# Tuning a minibinder against a Roseibium Hpt domain

The target, an Hpt domain-containing protein from Roseibium: MVDAFDGRITELTAAFTKRLAAELDMLEKFGQELENSAADAAMFDRVCHVVHRLAGSSRVFGFGELTAPAQEVETLIANKAAPERIAEGTRQLADDIRRSISH

The starting design, an 85-residue minibinder: MSIRELFEELLSRFASPERAEEARAFLRRESDPAEDDEEADVFRIALATARIAAEARREGLSPERREEMDRLFDEIYSRAKERLQ

Structure prediction before any mutation:
């Protein structure tokens, strides 16, 4: 039996899910910073990088429902949308992540 | 050696031509060429490699060939794990 390979793939999926939980926390902080007009350029860059990776990698690990909301946040940031719109997109993405990792 | 070069070496040595093409088709289908998605490619390669390695083991390998396959898989897995840290 090839249980050693299955165990390693399961381990990768668990590590990705743990990363999703950390990204959820960062996105919630970002939303609060937006509401307080406190988000700086470094935080925008960090979030943009995170949502780009999330959009690309989520489908690989079975979280394909996260691709579209992650792309929406990335697009809003790239288009310099109003902070209120970015916050709304960020909240929706965070809600989707929370639902996905609660299963 | 790049992760794609490792992947192609594993396919050439341990997969039938049919299985190798299926793995390549999977990577093409799941990729988004409009995005720079290097990390997702690493993860896709790791998952595809596990399937090929599992199939090769079921078909039987000499101890020497099994060690070679395990070494290639371990390197690919290690790169995927590093991306998650």
């Amino acid at each position: 039996m090839v249980d050693a390979f299955d165990g390693r793939i399961t381990e990768l999926t668990a590590a990705f899910t743990k990363r999703l939980a950390a990204e959820l926390d960062m996105l919630e902080k970002f939303g609060q910073e937006l509401e307080n007009s406190a988000a700086d350029a470094a935080m925008f860059d960090r979030v943009c990088h995170v949502v780009h990776r999330l959009a690309g990698s989520s489908r690989v690990f079975g979280f394909g429902e996260l691709t579209a909301p992650a792309q929406e946040v990335e697009t809003l940031i790239a288009n310099k949308a109003a902070p209120e719109r970015i916050a709304e997109g960020t909240r929706q993405l965070a809600d989707d992540i929370r639902r996905s990792i609660s299963h | 050696m790049s992760i794609r070069e490792l992947f192609e070496e594993l396919l050439s040595r341990f997969a039938s031509p049919e299985r190798a093409e299926e793995a390549r088709a999977f990577l093409r289908r799941e990729s988004d060429p409009a995005e720079d998605d290097e990390e997702a490619d690493v993860f896709r390669i790791a998952l595809a490699t596990a399937r090929i390695a599992a199939e090769a083991r079921r078909e039987g390998l000499s101890p020497e060939r099994r060690e070679e396959m395990d070494r290639l898989f371990d390197e690919i897995y290690s790169r995927a794990k590093e991306r998650l840290q």

The site spans two helical stretches of the target. One offers hydrophobic Phe5, Ile9, Leu12 and Phe16 beside charged Arg8, Glu11 and Arg19. The other runs from His52 through Ser57 and Arg59 to Val60 and Phe61. The binder meets them mainly with helices 3 and 4 and the loop before helix 3.

Each trial makes one or two swaps in the parent sequence, meaning the best binder design so far. All structures and effects on binding are computed predictions, not measurements.

## Arg57Ser and Leu84Glu

Assuming the binder acquires Arg57Ser and Leu84Glu, the predicted complex is far less stable. The variant has no reliable pose, leaving only the old contacts as clues. Arg57 lies against target Phe5, and Leu84 against target Leu12, Ala15, Phe16 and Arg19. A carboxylate plausibly suits that largely greasy patch poorly, though either swap could be responsible.

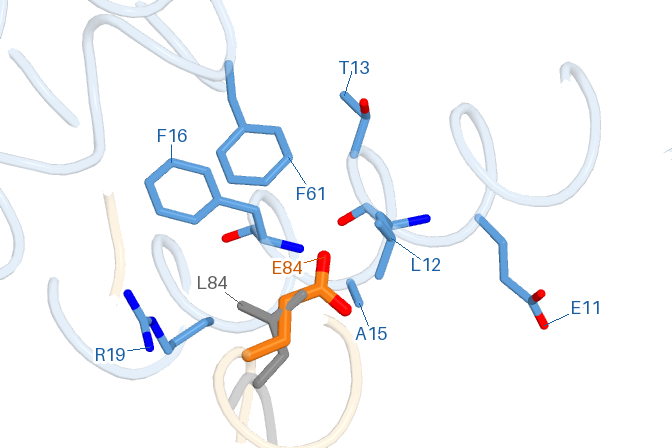
Leu84Glu overlaid on the parent's pose near target Leu12, Phe16 and Arg19, with the old side chain gray, the new one orange and target residues blue. Only one of the repeated predictions is pictured each time, with dashes for its possible hydrogen bonds; the description keeps to bonds found in a majority of the models.

## Ala46Leu and Ala50Val

With Ala46Leu and Ala50Val in place, predicted binding falls sharply, and no convincing pose emerges. In the parent, Ala46 grazes target Ile9 and Leu12, while Ala50 rests on Ile9. There may be too little room for both larger side chains.

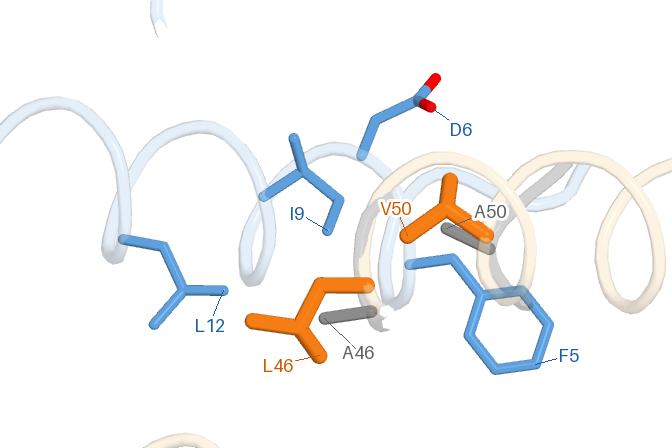
Ala46Leu and Ala50Val overlaid on the parent's pose near target Ile9 and Leu12.

## Ala54Tyr and Tyr77His

The variant with Ala54Tyr and Tyr77His is predicted to bind far less tightly than the parent sequence. Its placement is uncertain. Tyr54 could crowd target Phe5, which Ala54 only brushes. His77 may also fail to reproduce the tyrosine's contacts with target Arg8 and Leu12 and its hydrogen bond to Glu11.

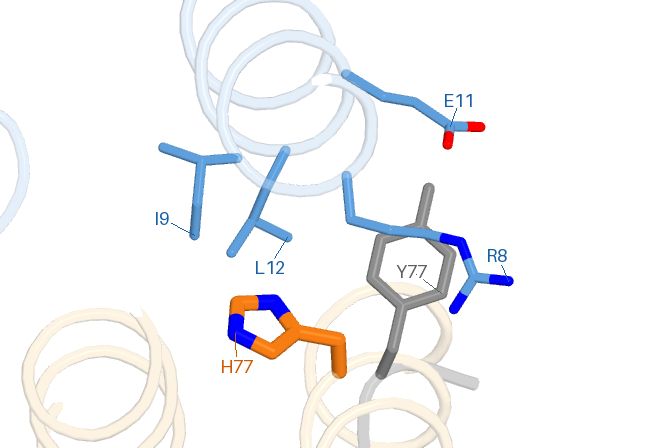
Tyr77His with target Arg8, Glu11 and Leu12.

## Phe43Trp and Asp74Thr

Versus the parent sequence, the variant with Phe43Trp and Asp74Thr is probably a much weaker binder. It finds no dependable pose. Tryptophan may be too bulky where Phe43 meets target Ser57 and Phe61, and neutral threonine cannot replace Asp74's salt bridge to target Arg8.

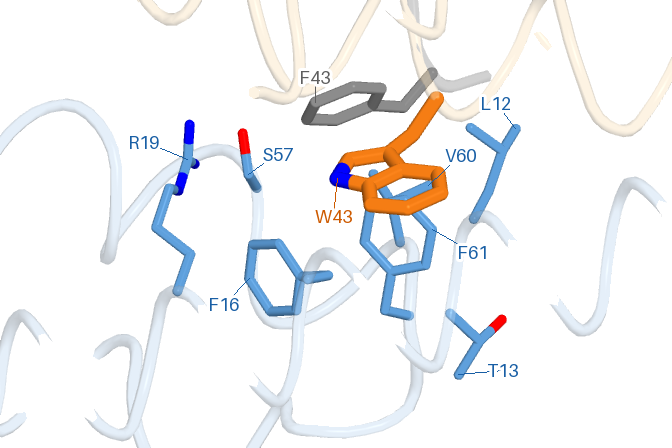
Phe43Trp overlaid on the parent's pose near target Ser57, Val60 and Phe61.

## Glu35Asn and Tyr77Leu

For Glu35Asn with Tyr77Leu, the predicted result is rough parity with the parent sequence. Asn35 turns a glancing contact with target His52 into a close one, with a hydrogen bond to its backbone. Leu77 keeps target Arg8 but loses Leu12 and Glu11, which now forms a salt bridge with binder Lys81. Binder Ala53 and Phe73 slip off target Phe5. Gains and losses may cancel, and the starting design remains the parent.

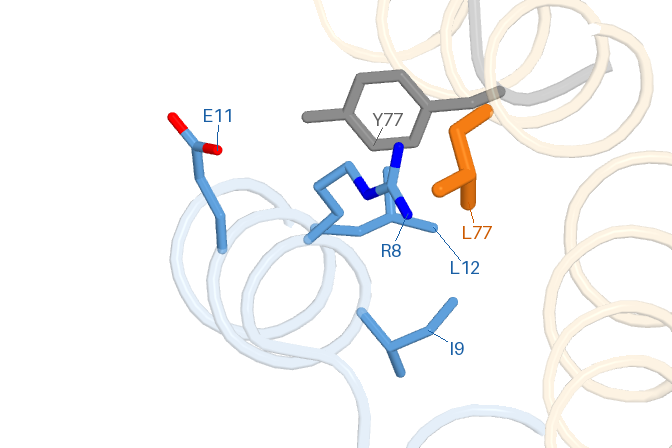
Tyr77Leu with target Arg8, Glu11 and Leu12.

## Phe43Leu and Ala54Gly

Once the binder acquires Phe43Leu and Ala54Gly, the modelled complex is more stable. Leu43 keeps target Phe61 and trades Ser57 for Val60, a natural partner for an aliphatic side chain. Gly54 only skims target Asp3 and Phe5, and binder Leu84 loses target Arg19. A better fit at position 43 is plausible, but neither swap is tested alone. Both are carried forward.

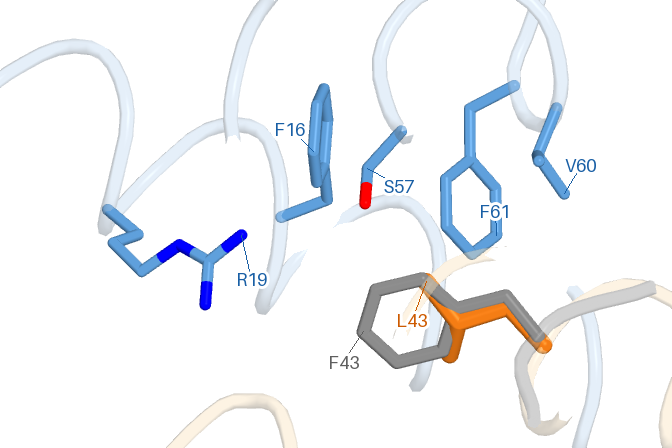
Phe43Leu with target Ser57, Val60 and Phe61.

## Glu35Thr and Lys81Leu

With Glu35Thr and Lys81Leu in place, predicted binding rises. Leu81 settles against target Leu12, which the lysine hardly reached, extending the hydrophobic contact. Thr35, like the glutamate, touches lightly, now around target Ala55, Arg59 and Gln71. Binder Glu39 moves closer to target Ser57 but loses its salt bridge to Arg53. The credit cannot be divided, and both swaps join the parent sequence.

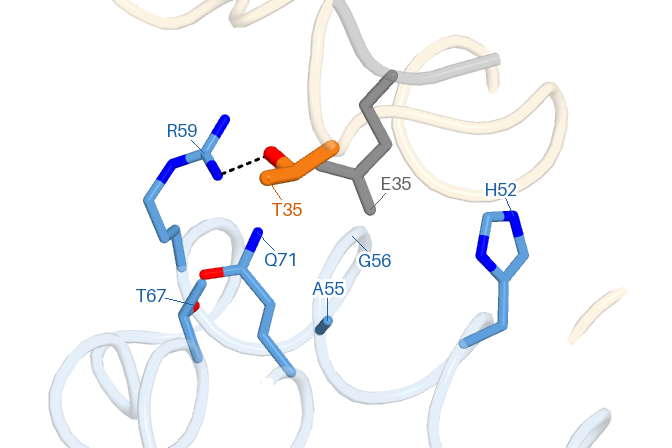
Glu35Thr with target Ala55, Arg59, Thr67 and Gln71.

## Ala46Gly

The Ala46Gly variant is expected to bind less tightly than the parent sequence. Its faint contact with target Ile9 disappears, leaving only Leu12. Binder Leu47 picks up target Leu12 and Phe61, while Glu39 eases away from target Ser57. These shifts explain little, but glycine's flexibility may weaken helix 3.

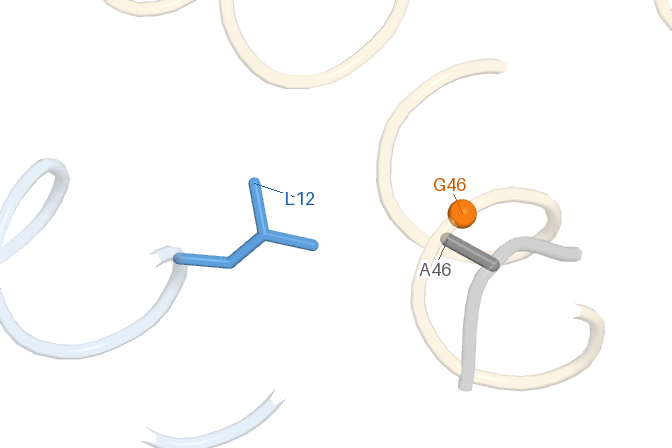
Ala46Gly beside target Leu12.

## Glu30Gln and Ala80Pro

Against the parent sequence, the variant with Glu30Gln and Ala80Pro is probably far weaker. No trustworthy pose is found. Glu30 makes a backbone hydrogen bond with target Arg59, and Ala80 rests on target Leu12. Proline could disrupt helix 4 right at the interface, although the lost charge may matter too.

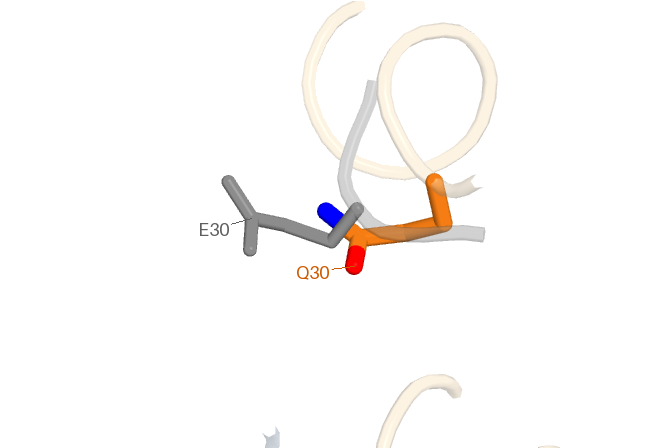
Glu30Gln overlaid on the parent's pose, with no target residue close enough to draw.

## Ala40His

For Ala40His, the predicted result is a large loss relative to the parent sequence. Ala40 grazes target Gly56, Ser57 and Val60, whereas His40 presses against Arg53, Gly56 and Ser57 and hydrogen-bonds to the Arg53 backbone. Meanwhile, binder Glu39 loses its hydrogen bond and close contact with target Ser57. The ring seems to gain contacts at the expense of a more useful neighbor.

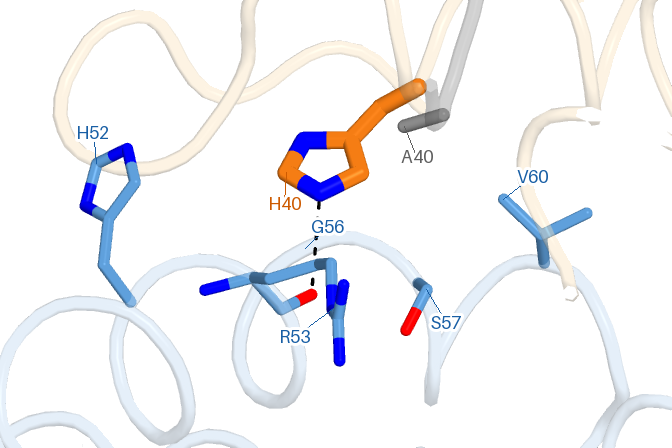
Ala40His with target Arg53, Gly56 and Ser57.

## Arg83Trp

If the binder acquires Arg83Trp, the predicted complex is about as stable as before. Both residues make a backbone hydrogen bond with target Arg19, which suggests that the side chain matters little here. The parent keeps Arg83.

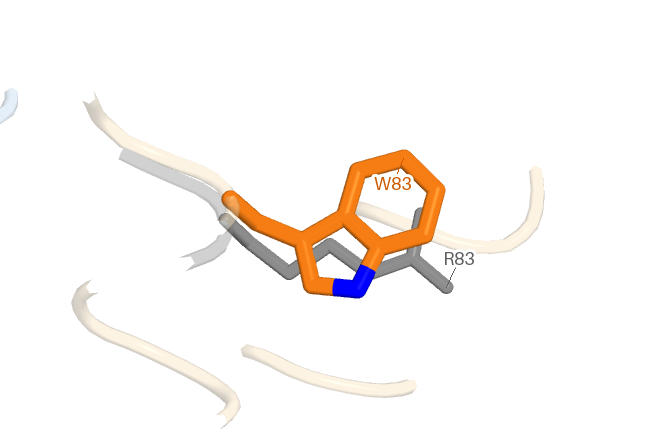
Arg83Trp, with no target residue close enough to draw.

## Asp37Thr

With Asp37Thr in place, computed binding rises. Asp37 by now only brushes target His52, Arg53 and Ser57, while Thr37 sits firmly against His52. Binder Thr35 closes onto target Ala55, and Glu39 regains its salt bridge to target Arg53, though it fits less snugly against Ser57. Binder Arg44 also escapes the nearby like charge of target Arg59. The neutral, branched side chain appears to seat the loop better, and it is carried forward.

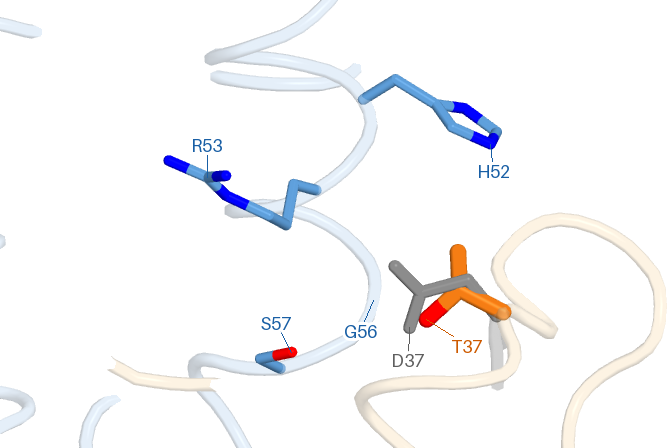
Asp37Thr with target His52, Arg53 and Ser57.

## Arg58Val and Ala80Gly

The variant with Arg58Val and Ala80Gly is predicted to bind much less tightly than the parent sequence. Val58 just reaches target Met1, where the arginine had no lasting contact. Gly80 loses most of alanine's hold on target Leu12. Binder Leu47 gains target Phe61, but Glu39 loses its bridge to target Arg53. Both new residues are poorer helix formers, which may contribute.

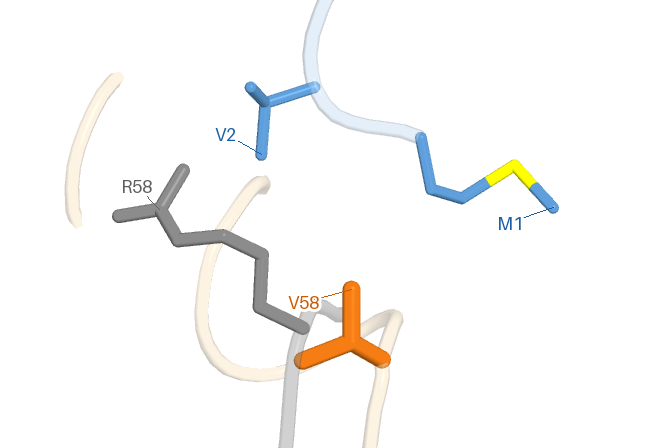
Arg58Val near target Met1 and Val2.

## Glu39Tyr and Ala40Val

Versus the parent sequence, the variant with Glu39Tyr and Ala40Val is probably a far weaker binder. Its pose is unresolved. Tyrosine removes the charge that lets Glu39 bridge target Arg19 and Arg53, and endangers its hydrogen bond to Ser57. Valine also adds bulk where histidine fared badly.

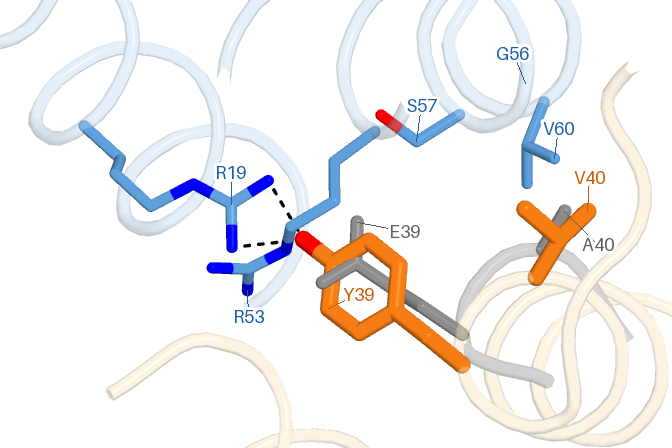
Glu39Tyr and Ala40Val with target Arg19, Arg53 and Ser57.

## Arg44Gly

For Arg44Gly, the prediction is a loss relative to the parent sequence. Arg44 lies against target Val60, presumably through its hydrocarbon stem, and glycine gives up most of that contact. The backbone hydrogen bond with target Arg59 moves from binder Glu30 to Arg29, and binder Leu47 gains target Phe61. Lost packing and a looser helix are both plausible causes.

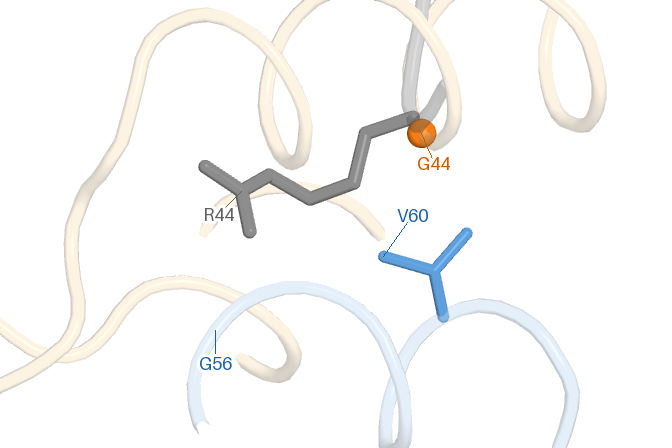
Arg44Gly with target Gly56 and Val60.

## Ala40Leu and Ala80Gly

Assuming the binder acquires Ala40Leu and Ala80Gly, the modelled complex is much less stable, with no credible pose. Leucine may crowd target Gly56 and Ser57, while glycine removes the methyl group resting on target Leu12. Every larger residue tried at position 40 accompanies a steep predicted drop, though only histidine is tested alone.

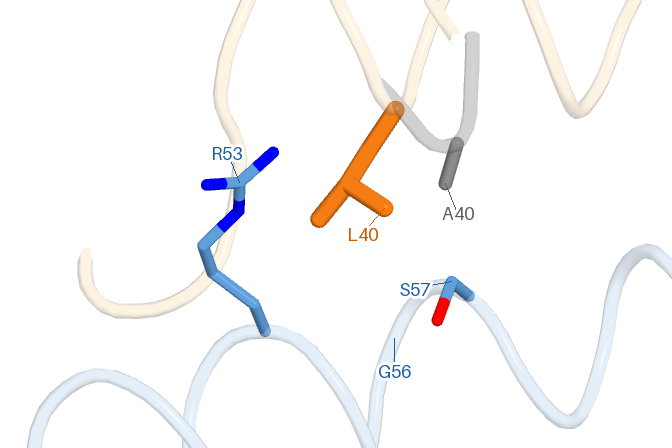
Ala40Leu with target Arg53, Gly56 and Ser57.

## Glu30Lys and Asp70Ala

With Glu30Lys and Asp70Ala in place, predicted binding falls steeply. In this parent, Glu30 has both a salt bridge and a backbone hydrogen bond with target Arg59, while Lys30 holds no lasting contact. Position 70 skims target Phe5 either way. The charge reversal is the likelier cause, though it is not isolated.

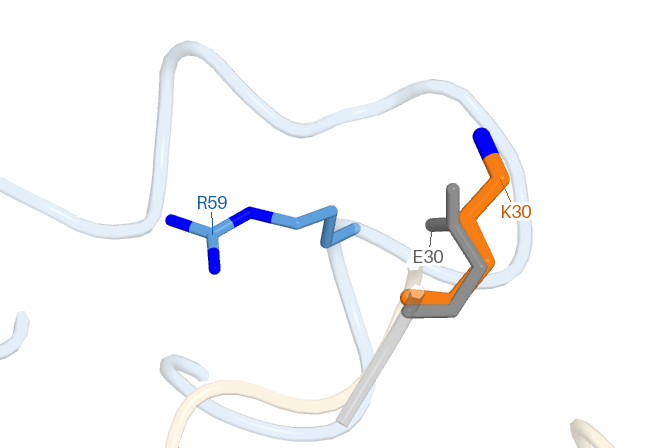
Glu30Lys near target Arg59.

## Ala50Gly

The Ala50Gly variant is expected to bind less tightly than the parent sequence. Without its methyl group, position 50 loses target Ile9, and binder Glu39 also drops its bridge to target Arg53. Since valine was part of an earlier poor pair, alanine may be about the right size.

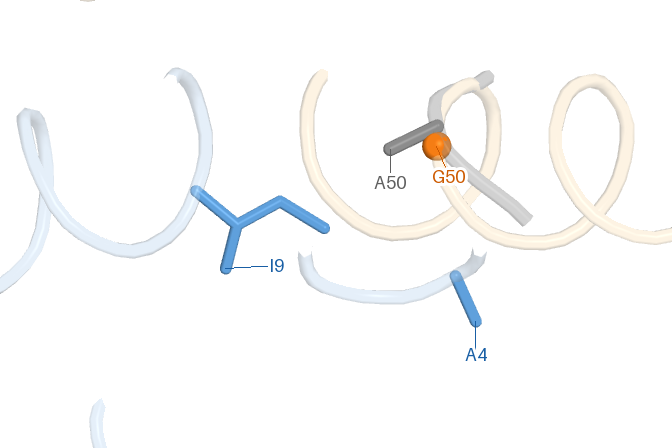
Ala50Gly near target Ala4 and Ile9.

## Leu43Ile and Leu84Tyr

Compared with the parent sequence, the variant with Leu43Ile and Leu84Tyr is probably much weaker. It cannot be placed reliably. Leu43 meets target Val60 and Phe61, and Leu84 nestles among target Leu12, Ala15, Phe16 and Phe61. Isoleucine's different branching or tyrosine's bulk could spoil that fit.

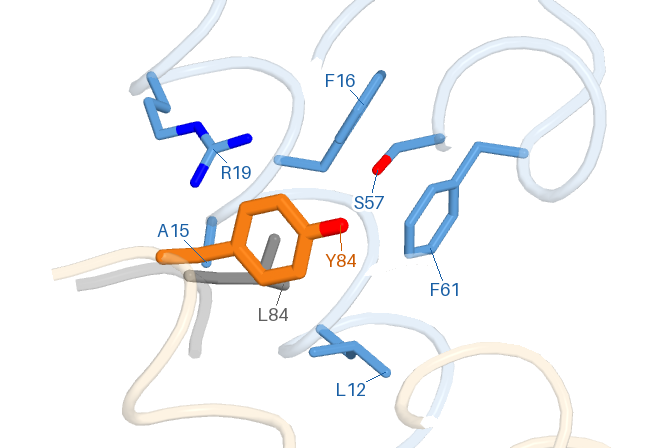
Leu84Tyr with target Leu12, Ala15, Phe16 and Phe61.

## The resulting design

The best design carries Glu35Thr, Asp37Thr, Phe43Leu, Ala54Gly and Lys81Leu. It is predicted to bind far better than the starting design, with a confidently modelled interface.

Its sequence: MSIRELFEELLSRFASPERAEEARAFLRRESDPATDTEEADVLRIALATARIAGEARREGLSPERREEMDRLFDEIYSRALERLQ

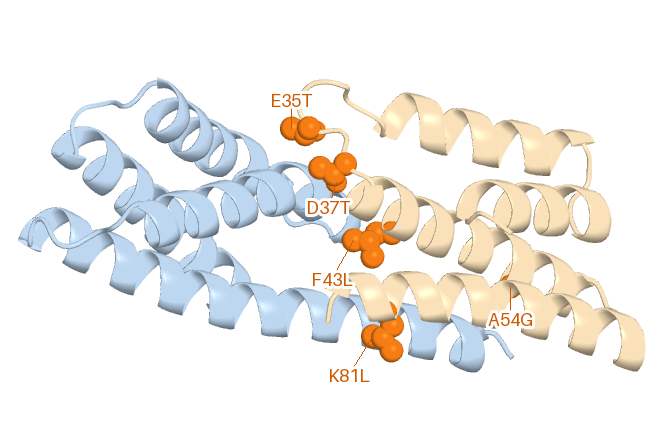
The whole final complex, with the target pale blue, the binder pale orange and side chains that differ from the start as orange spheres.

## What this target wants

The predictions favor a closely fitted hydrophobic core. Binder leucines at 43, 47, 81 and 84 cover target Ile9, Leu12, Phe16, Val60 and Phe61, while binder Ala53, Met69 and Phe73 cover target Phe5. Alanine is favored at binder positions 40, 46, 50 and 80, where space seems tight.

Around that core, the predicted interface pairs acids with the target's arginines: binder Glu39 with Arg19 and Arg53, Glu30 with Arg59, and Asp74 with Arg8. Binder Tyr77 hydrogen-bonds to target Glu11, and binder Arg44 leans on target Val60. Threonines suit the binder's loop, with Thr37 against target His52 and Thr35 against Ala55 and Gln71. Position 83 appears tolerant.

The predictions argue most directly against histidine at binder position 40 and glycine at 44, 46 or 50. Paired swaps also suggest avoiding other bulky residues at 40, loss of those acids, glycine or proline at 80, and glutamate or tyrosine at 84.